# Fitting a nanobody to the helices and loop of RecX

How can a binder cover a surface that is partly oily and partly charged? This site on the regulatory protein RecX from Ligilactobacillus agilis poses that problem. Leucines and phenylalanines lie among acidic, basic and polar residues on helices and a connecting loop, so a binder has to bury the hydrocarbon without stranding the charges.

The target sequence is: MQGDARKGAIEEYAARQSAYARQEERVKTIKGLVKLNFTKEQIIDFLTQNLNLSQQEADNAYNQAMATA

The starting nanobody is: EVQLVESGGGLVQPGGSLRLSCAASGGSIGDGNVGWFRQAPGKEREFVAAIDLREGILAYADSVKGRFTISADNSKNTAYLQMNSLKPEDTAVYYCAKGRDKYRVDWGQGTLVTVSS

Folding the sequences together gives this model.
């Protein structure tokens, strides 16, 4: 248990907050694309090619956006 | 297959206006969806506005409603984004996008819009 453990915990907290912000913006983008009749497959293509998500991460993000109102 | 070229970006003061153009070749904009997205430094690319010319459907992100207007001219195979009442938070690289087929989306290279005093 070194001083680096405390610094690591702070860095992990900041990373989680940044991830939450990205997730919220991603949901809004996906919902917008759905409103405009972009297909699921086109949305997955966007998520993988432009946001650098893996196929599984893109599928998960899409499903999450569709599950929230 | 479809090439998209954005233009019209630049430096503008808050409250100003710009009109972006997205010229398409290798395919028609009238056969599907064309949209505008933007990416600010340190952020993920986000939806701004789009139009489906077959269905006559328009949509805007809440942050730009009332200020931005998307339109298209089929005879010029070009989509436009009129941006009015610009704010510093509108600063981003703006990308045009078009559905290529059921699976893929074509993207332009982007045009930079900077809103700054």

Residues are numbered sequentially along each chain, without an antibody numbering scheme. All structures and binding changes here come from a model's predictions, not from laboratory measurements.

At the outset, the nanobody's framework lies against the target's helices, CDR1 and CDR2 meet target L36 and F38, and CDR3 reaches target T39, E41 and Q42. Each mutant is compared with the parent sequence, meaning the best design so far, and every replacement is in the binder.

## N33→E

What happens when N33→E puts an acid in CDR1? Predicted binding is weaker, and the parent sequence stays.

Binder N33 hydrogen-bonds to the backbone of target L36 and rests against target F38. With glutamate, the model finds no reliable pose. A longer, charged side chain that cannot donate a hydrogen bond probably suits this partly nonpolar spot poorly.

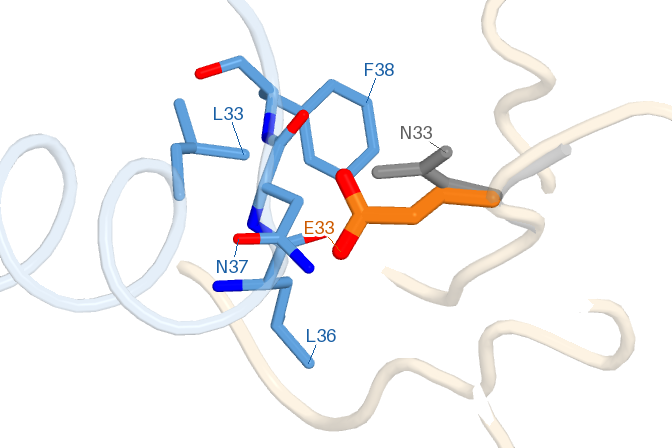
N33→E laid onto the earlier pose near target L33, L36, N37 and F38, with the old side chain gray, the new one orange and target residues blue. Throughout, dashed lines are the polar contacts of just the one model drawn; some don't hold up in repeat predictions, and the text doesn't count them.

## L58→T

Does a smaller, more polar residue in CDR2, L58→T, make a difference? Predicted affinity rises, and this mutant becomes the parent sequence.

The leucine only grazes target L36, and the threonine grazes target K35 and L36. Elsewhere, binder D52 comes to rest on L36. Threonine's own contacts hardly explain the gain, which may come from a small adjustment of CDR2.

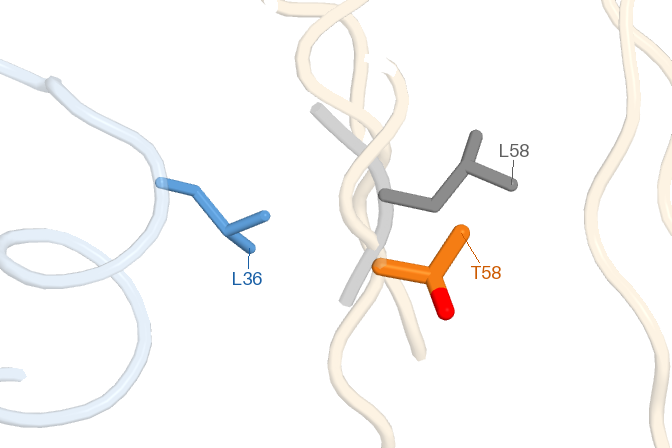
L58→T beside target L36.

## R100→H and D101→H

Can CDR3 take two histidines, R100→H and D101→H? By the model, the mutant is far less likely to bind, so neither is kept.

In the parent sequence, binder R100 brushes target Q42, and binder D101 makes a backbone hydrogen bond to it. The mutant has no dependable pose. Exchanging two charged residues for rings may reshape the loop that presents this bond, though either replacement could be responsible.

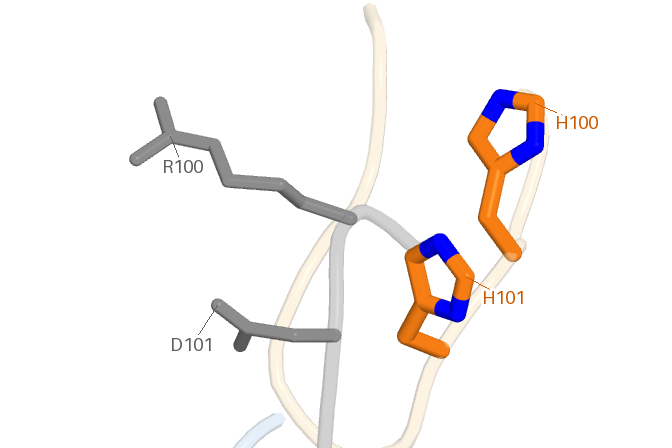
R100→H and D101→H, with no target residue close enough to be drawn.

## G99→S and Y103→Q

How do G99→S and Y103→Q, both in CDR3, fare together? The pair is computed to be highly unfavorable and is dropped.

Binder G99 lightly touches target Q42, while binder Y103 lies against target E41. Afterward, the model cannot place the binder with confidence. Glutamine lacks tyrosine's flat packing face, and serine restricts the backbone more than glycine does, but their effects cannot be separated here.

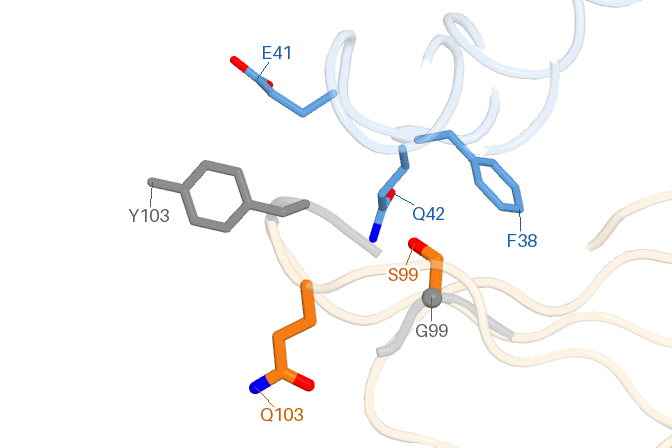
G99→S and Y103→Q laid onto the earlier pose near target F38, E41 and Q42.

## E55→D, I57→Y, A59→L and V105→T

What follows from E55→D, I57→Y and A59→L in CDR2, with V105→T in CDR3? Predicted affinity falls sharply, and the parent sequence is retained.

Binder I57 and A59 both pack against target L36, binder E55 skims target N37, and binder V105 rests on target Q42. The mutant yields no trustworthy pose. Two larger side chains may crowd L36, although the shorter acid or the more polar threonine could also contribute.

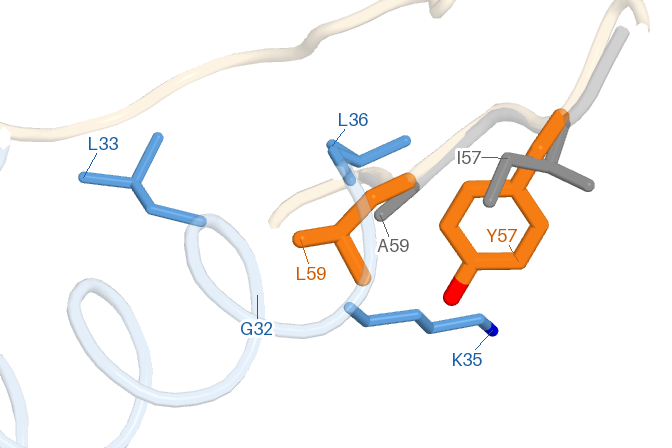
I57→Y and A59→L laid onto the earlier pose near target G32, L33, K35 and L36.

## I57→K and V105→L

What about I57→K in CDR2 combined with V105→L in CDR3? Predicted binding is stronger, and both pass into the parent sequence.

Where valine packs on target Q42, leucine reaches both F38 and Q42 and makes a backbone hydrogen bond to target D45. Binder K57 has less contact with target L36 than the isoleucine does. Binder N33 regains its bond to the L36 backbone, while binder D52 leaves L36 and binder D62 loses a salt bridge to target K28. Leucine's longer nonpolar reach is a plausible source of the gain, but it is not tested alone.

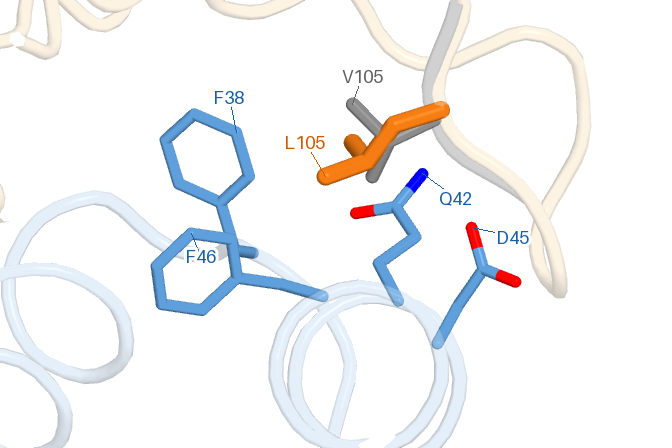
V105→L among target F38, Q42, D45 and F46.

## N33→P

How does CDR1 respond to N33→P? The replacement is computed to be favorable and is carried forward.

In the parent sequence, the asparagine hydrogen-bonds to the backbone of target L36 and N37 and packs on target F38. Proline gives up those bonds and packs on L36 and F38, while binder E55 gains a hydrogen bond to N37. The asparagine's bonds thus appear dispensable. A compact nonpolar ring may fit these hydrophobic neighbors better, and may also steady CDR1.

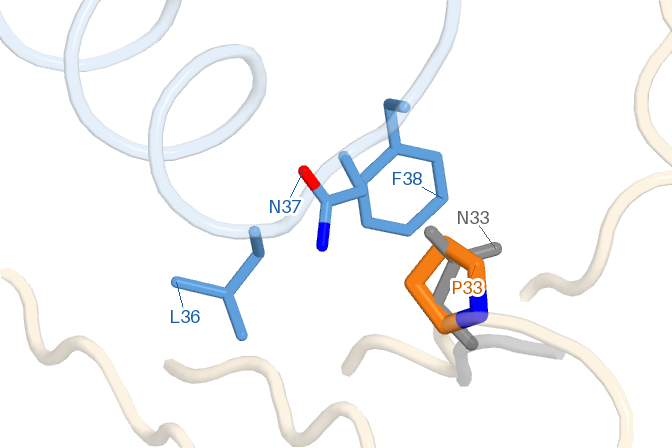
N33→P beside target L36, N37 and F38.

## V34→I, I51→M, Y103→W and L105→Y

What comes of V34→I in CDR1, I51→M in CDR2, and Y103→W and L105→Y in CDR3? Predicted binding is much weaker, and all four are discarded.

Binder V34 and I51 make only glancing contact with target F38 and L36, respectively. Binder Y103 lies on target E41, and binder L105 engages target F38, Q42 and D45. No convincing pose remains in the mutant. The two enlarged CDR3 side chains are natural suspects, since they sit where contact is already close, but this mutant cannot single either out.

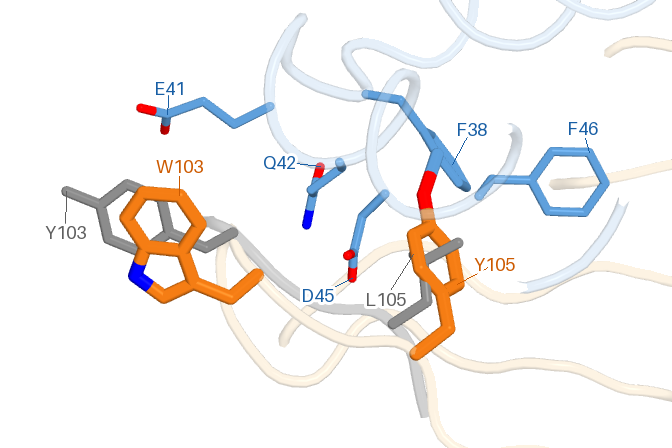
Y103→W and L105→Y with target F38, E41, Q42, D45 and F46.

## G56→D

Does adding a charge to CDR2 through G56→D matter? Predicted affinity is essentially unchanged, so the parent sequence keeps its glycine.

Neither residue makes a lasting contact with the target. The aspartate probably faces solvent, where it has little to gain or disturb.

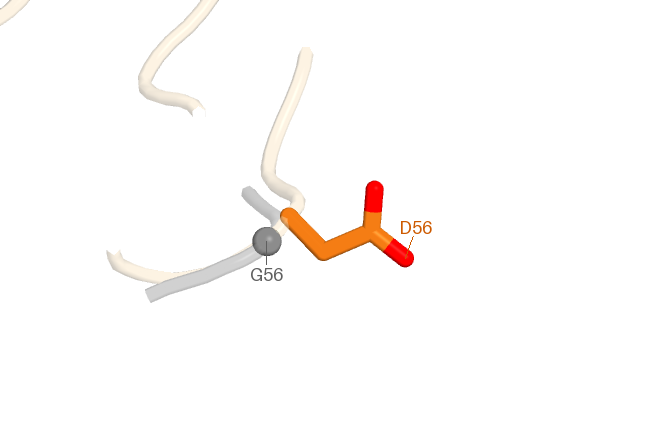
G56→D, with no target residue near enough to be drawn.

## A59→G and K102→R

What is the effect of A59→G in CDR2 with K102→R in CDR3? This mutant is more likely to bind, by the model, and becomes the parent sequence.

Arginine keeps the lysine's backbone hydrogen bond to target T39 and adds a salt bridge to target E41. Glycine gives up most of alanine's contact with target L36. Meanwhile, binder P33 trades L36 for target N37, binder A50 meets target F38, and binder K57 hydrogen-bonds to the backbone of target K35. The gain could reflect the salt bridge, a resettling made possible by glycine, or both.

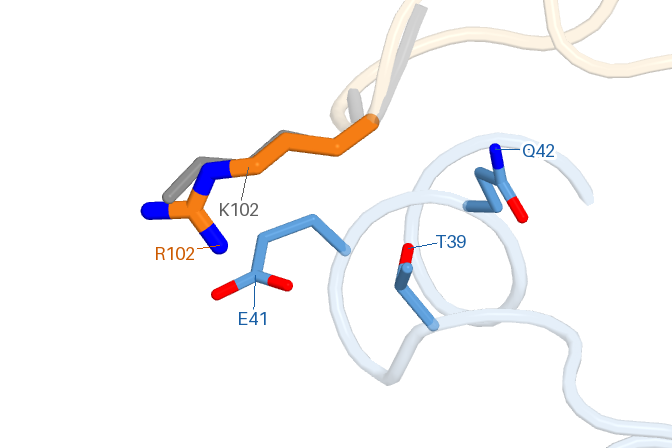
K102→R near target T39, E41 and Q42.

## G99→P

What does stiffening CDR3 with G99→P do? Predicted binding stays about the same, and the replacement is not adopted.

Proline packs on target F38 and Q42, whereas glycine only brushes Q42, and binder E44 gains contact with target R22. However, binder P33, A50 and L105 lose their packing on target N37, F38 and F46, respectively. The gains and losses seem to cancel.

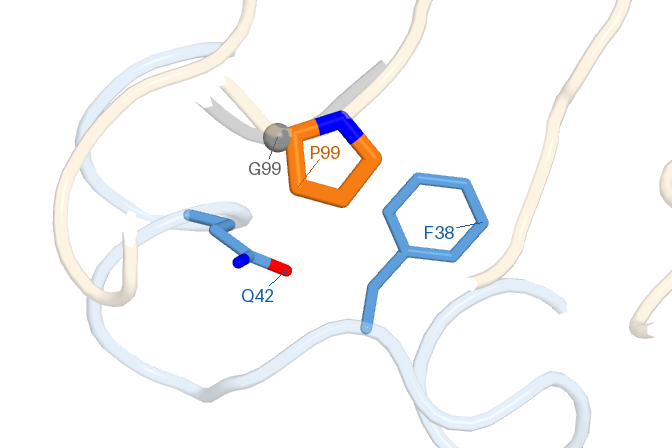
G99→P beside target F38 and Q42.

## G32→S, L53→Q, G99→P and R102→E

What if G99→P comes with G32→S in CDR1, L53→Q in CDR2 and R102→E in CDR3? Predicted affinity rises, and all four enter the parent sequence.

Binder positions 32 and 53 have no persistent target contact before or after. Proline again packs on target F38 and Q42. Binder E102 loses the salt bridge to target E41 but keeps the backbone bond to target T39, so that salt bridge is apparently not essential. Binder F47 gains a backbone hydrogen bond to target T29, and the shifts at binder E44, A50 and L105 match those seen with proline alone. Since proline alone is neutral, the other replacements seem to matter, though the contacts do not reveal which.

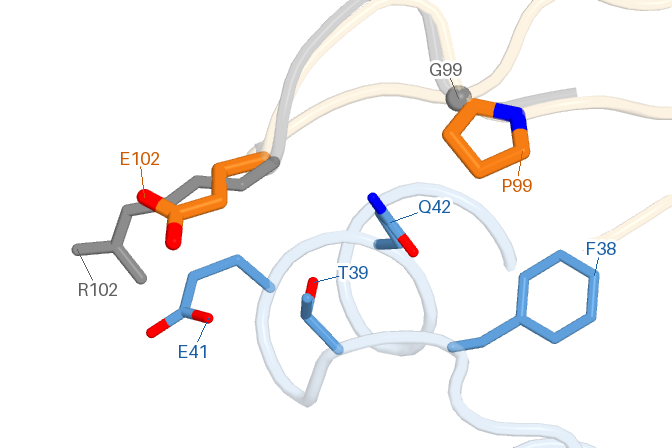
G99→P and R102→E with target F38, T39, E41 and Q42.

## P33→F, G59→D, P99→R and Y103→F

How does the interface handle P33→F, G59→D, P99→R and Y103→F, spread over all three CDRs? The combination is computed to be strongly unfavorable and is set aside.

In the parent sequence, both prolines pack on target F38, binder G59 grazes target L36, and binder Y103 lies on target E41. The mutant's pose is too uncertain to read. Bulk near F38, a charge beside L36 and the loss of tyrosine's hydroxyl are all possible causes.

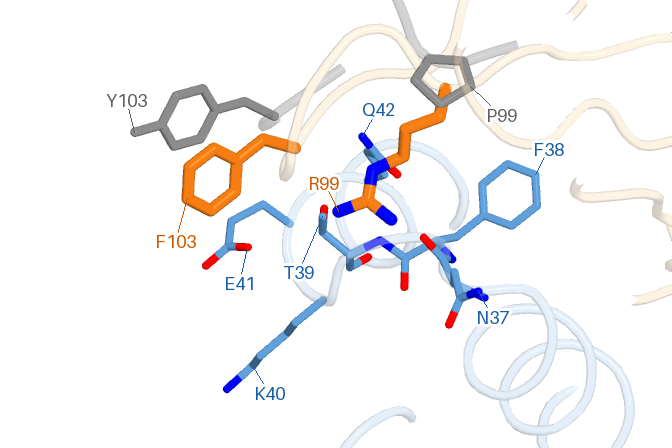
P99→R and Y103→F laid onto the earlier pose near target F38, T39, E41 and Q42.

## L105→Y

What does L105→Y do on its own? The mutant is much less likely to bind, by the model, and leucine stays.

Binder L105 packs on target F38 and Q42, with its backbone bonded to target D45. Tyrosine leaves the model without a credible pose, probably because its long, rigid, polar-tipped side chain does not fit this space. This replacement could by itself account for the earlier result with four replacements that include it.

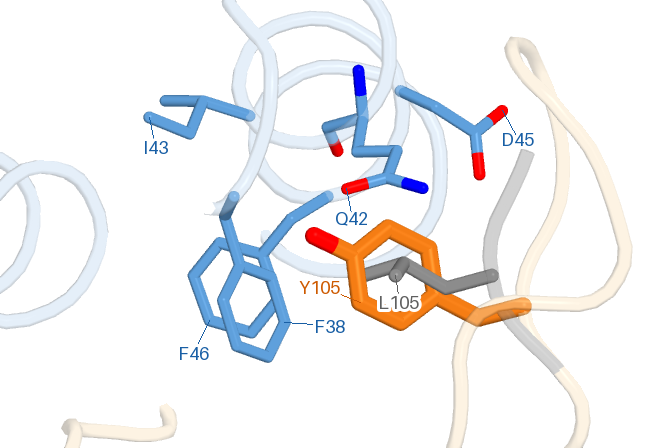
L105→Y among target F38, Q42, I43, D45 and F46.

## P33→Y, R54→L, E55→D and K57→R

Where does P33→Y in CDR1 lead when joined by R54→L, E55→D and K57→R in CDR2? Predicted affinity falls steeply, and none is kept.

Tyrosine still packs on target N37 and F38, but binder P99 loses F38. Binder R54's light touch on N37 and binder E55's hydrogen bond to it both disappear. Binder R57 bonds to the backbone of target K35, which the lysine now only skims, and binder F47 gains target L36. Losing the hold on N37 may outweigh these additions, though no replacement is isolated.

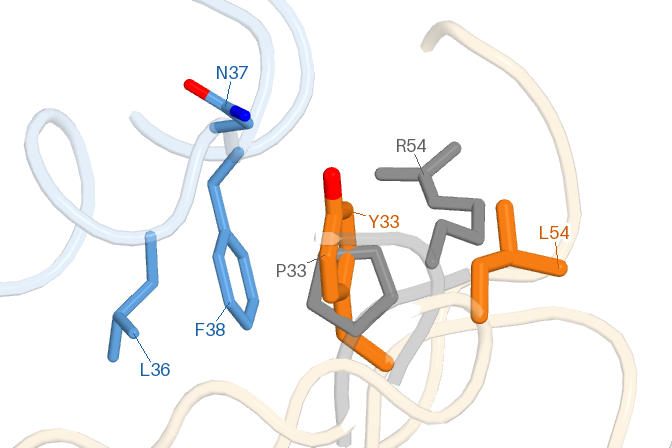
P33→Y and R54→L near target L36, N37 and F38.

## G59→A and E102→R

What happens on returning to two earlier residues with G59→A and E102→R? Predicted binding is weaker, so the parent sequence stands.

Alanine packs on target L36 more than glycine does. Arginine keeps the backbone bond to target T39, but this time forms no salt bridge with target E41. These contacts do not explain the decline, and either replacement could cause it.

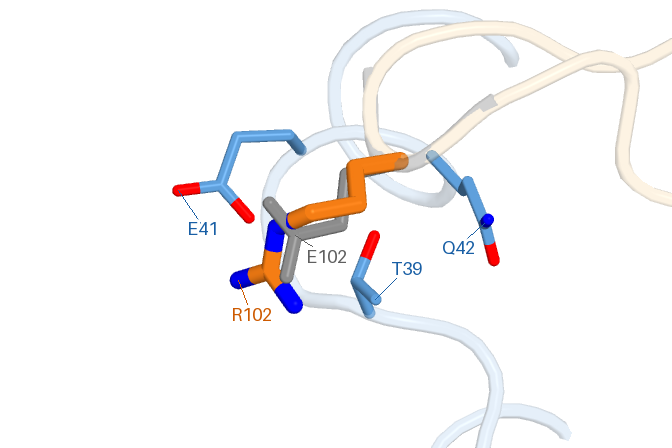
E102→R near target T39, E41 and Q42.

## What this target wants from a binder

The best design overall carries G32→S, N33→P, L53→Q, I57→K, L58→T, A59→G, G99→P, K102→E and V105→L. Its predicted binding is far stronger than the starting nanobody's, and the model is confident of its interface.

Its sequence is: EVQLVESGGGLVQPGGSLRLSCAASGGSIGDSPVGWFRQAPGKEREFVAAIDQREGKTGYADSVKGRFTISADNSKNTAYLQMNSLKPEDTAVYYCAKPRDEYRLDWGQGTLVTVSS

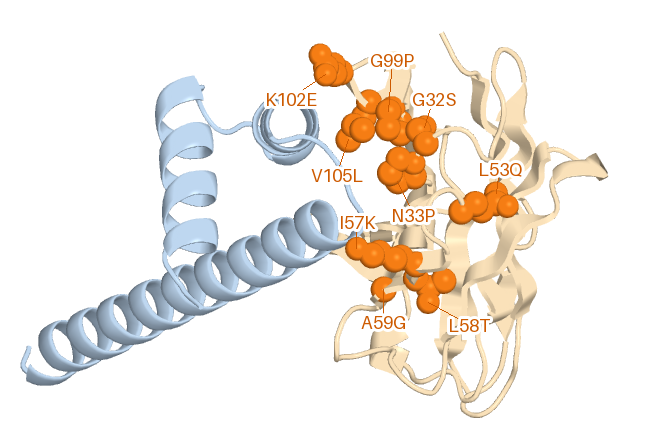
The final complex, with the target pale blue, the binder pale orange and side chains that differ from the start shown as orange spheres.

The predictions favor compact nonpolar side chains around target F38: proline at binder position 33 and leucine at 105, with proline tolerated at 99. Near target L36, they favor designs with the small binder residues A50, T58 and G59, although only threonine is tested alone.

Polar contacts surround this patch. Binder D52 and E55 hydrogen-bond to target N37, and the backbones of binder 101, 102 and 105 bond to target Q42, T39 and D45. The bond from 102 persists with either charge. Binder Y103 covers target E41, and every mutant that alters it is predicted to be much weaker, always alongside other replacements.

The framework, never varied here, supplies the rest of the modelled interface. The aromatic binder residues F37, F47 and W107 cover target T29, L33, F46 and N50, and binder E44 forms a salt bridge with target R26.

The predictions argue most directly against glutamate at binder 33 and tyrosine at 105. From combined replacements, they also caution against aromatic rings at 33, added bulk beside target L36, shortening binder E55 and putting histidines at binder 100 and 101.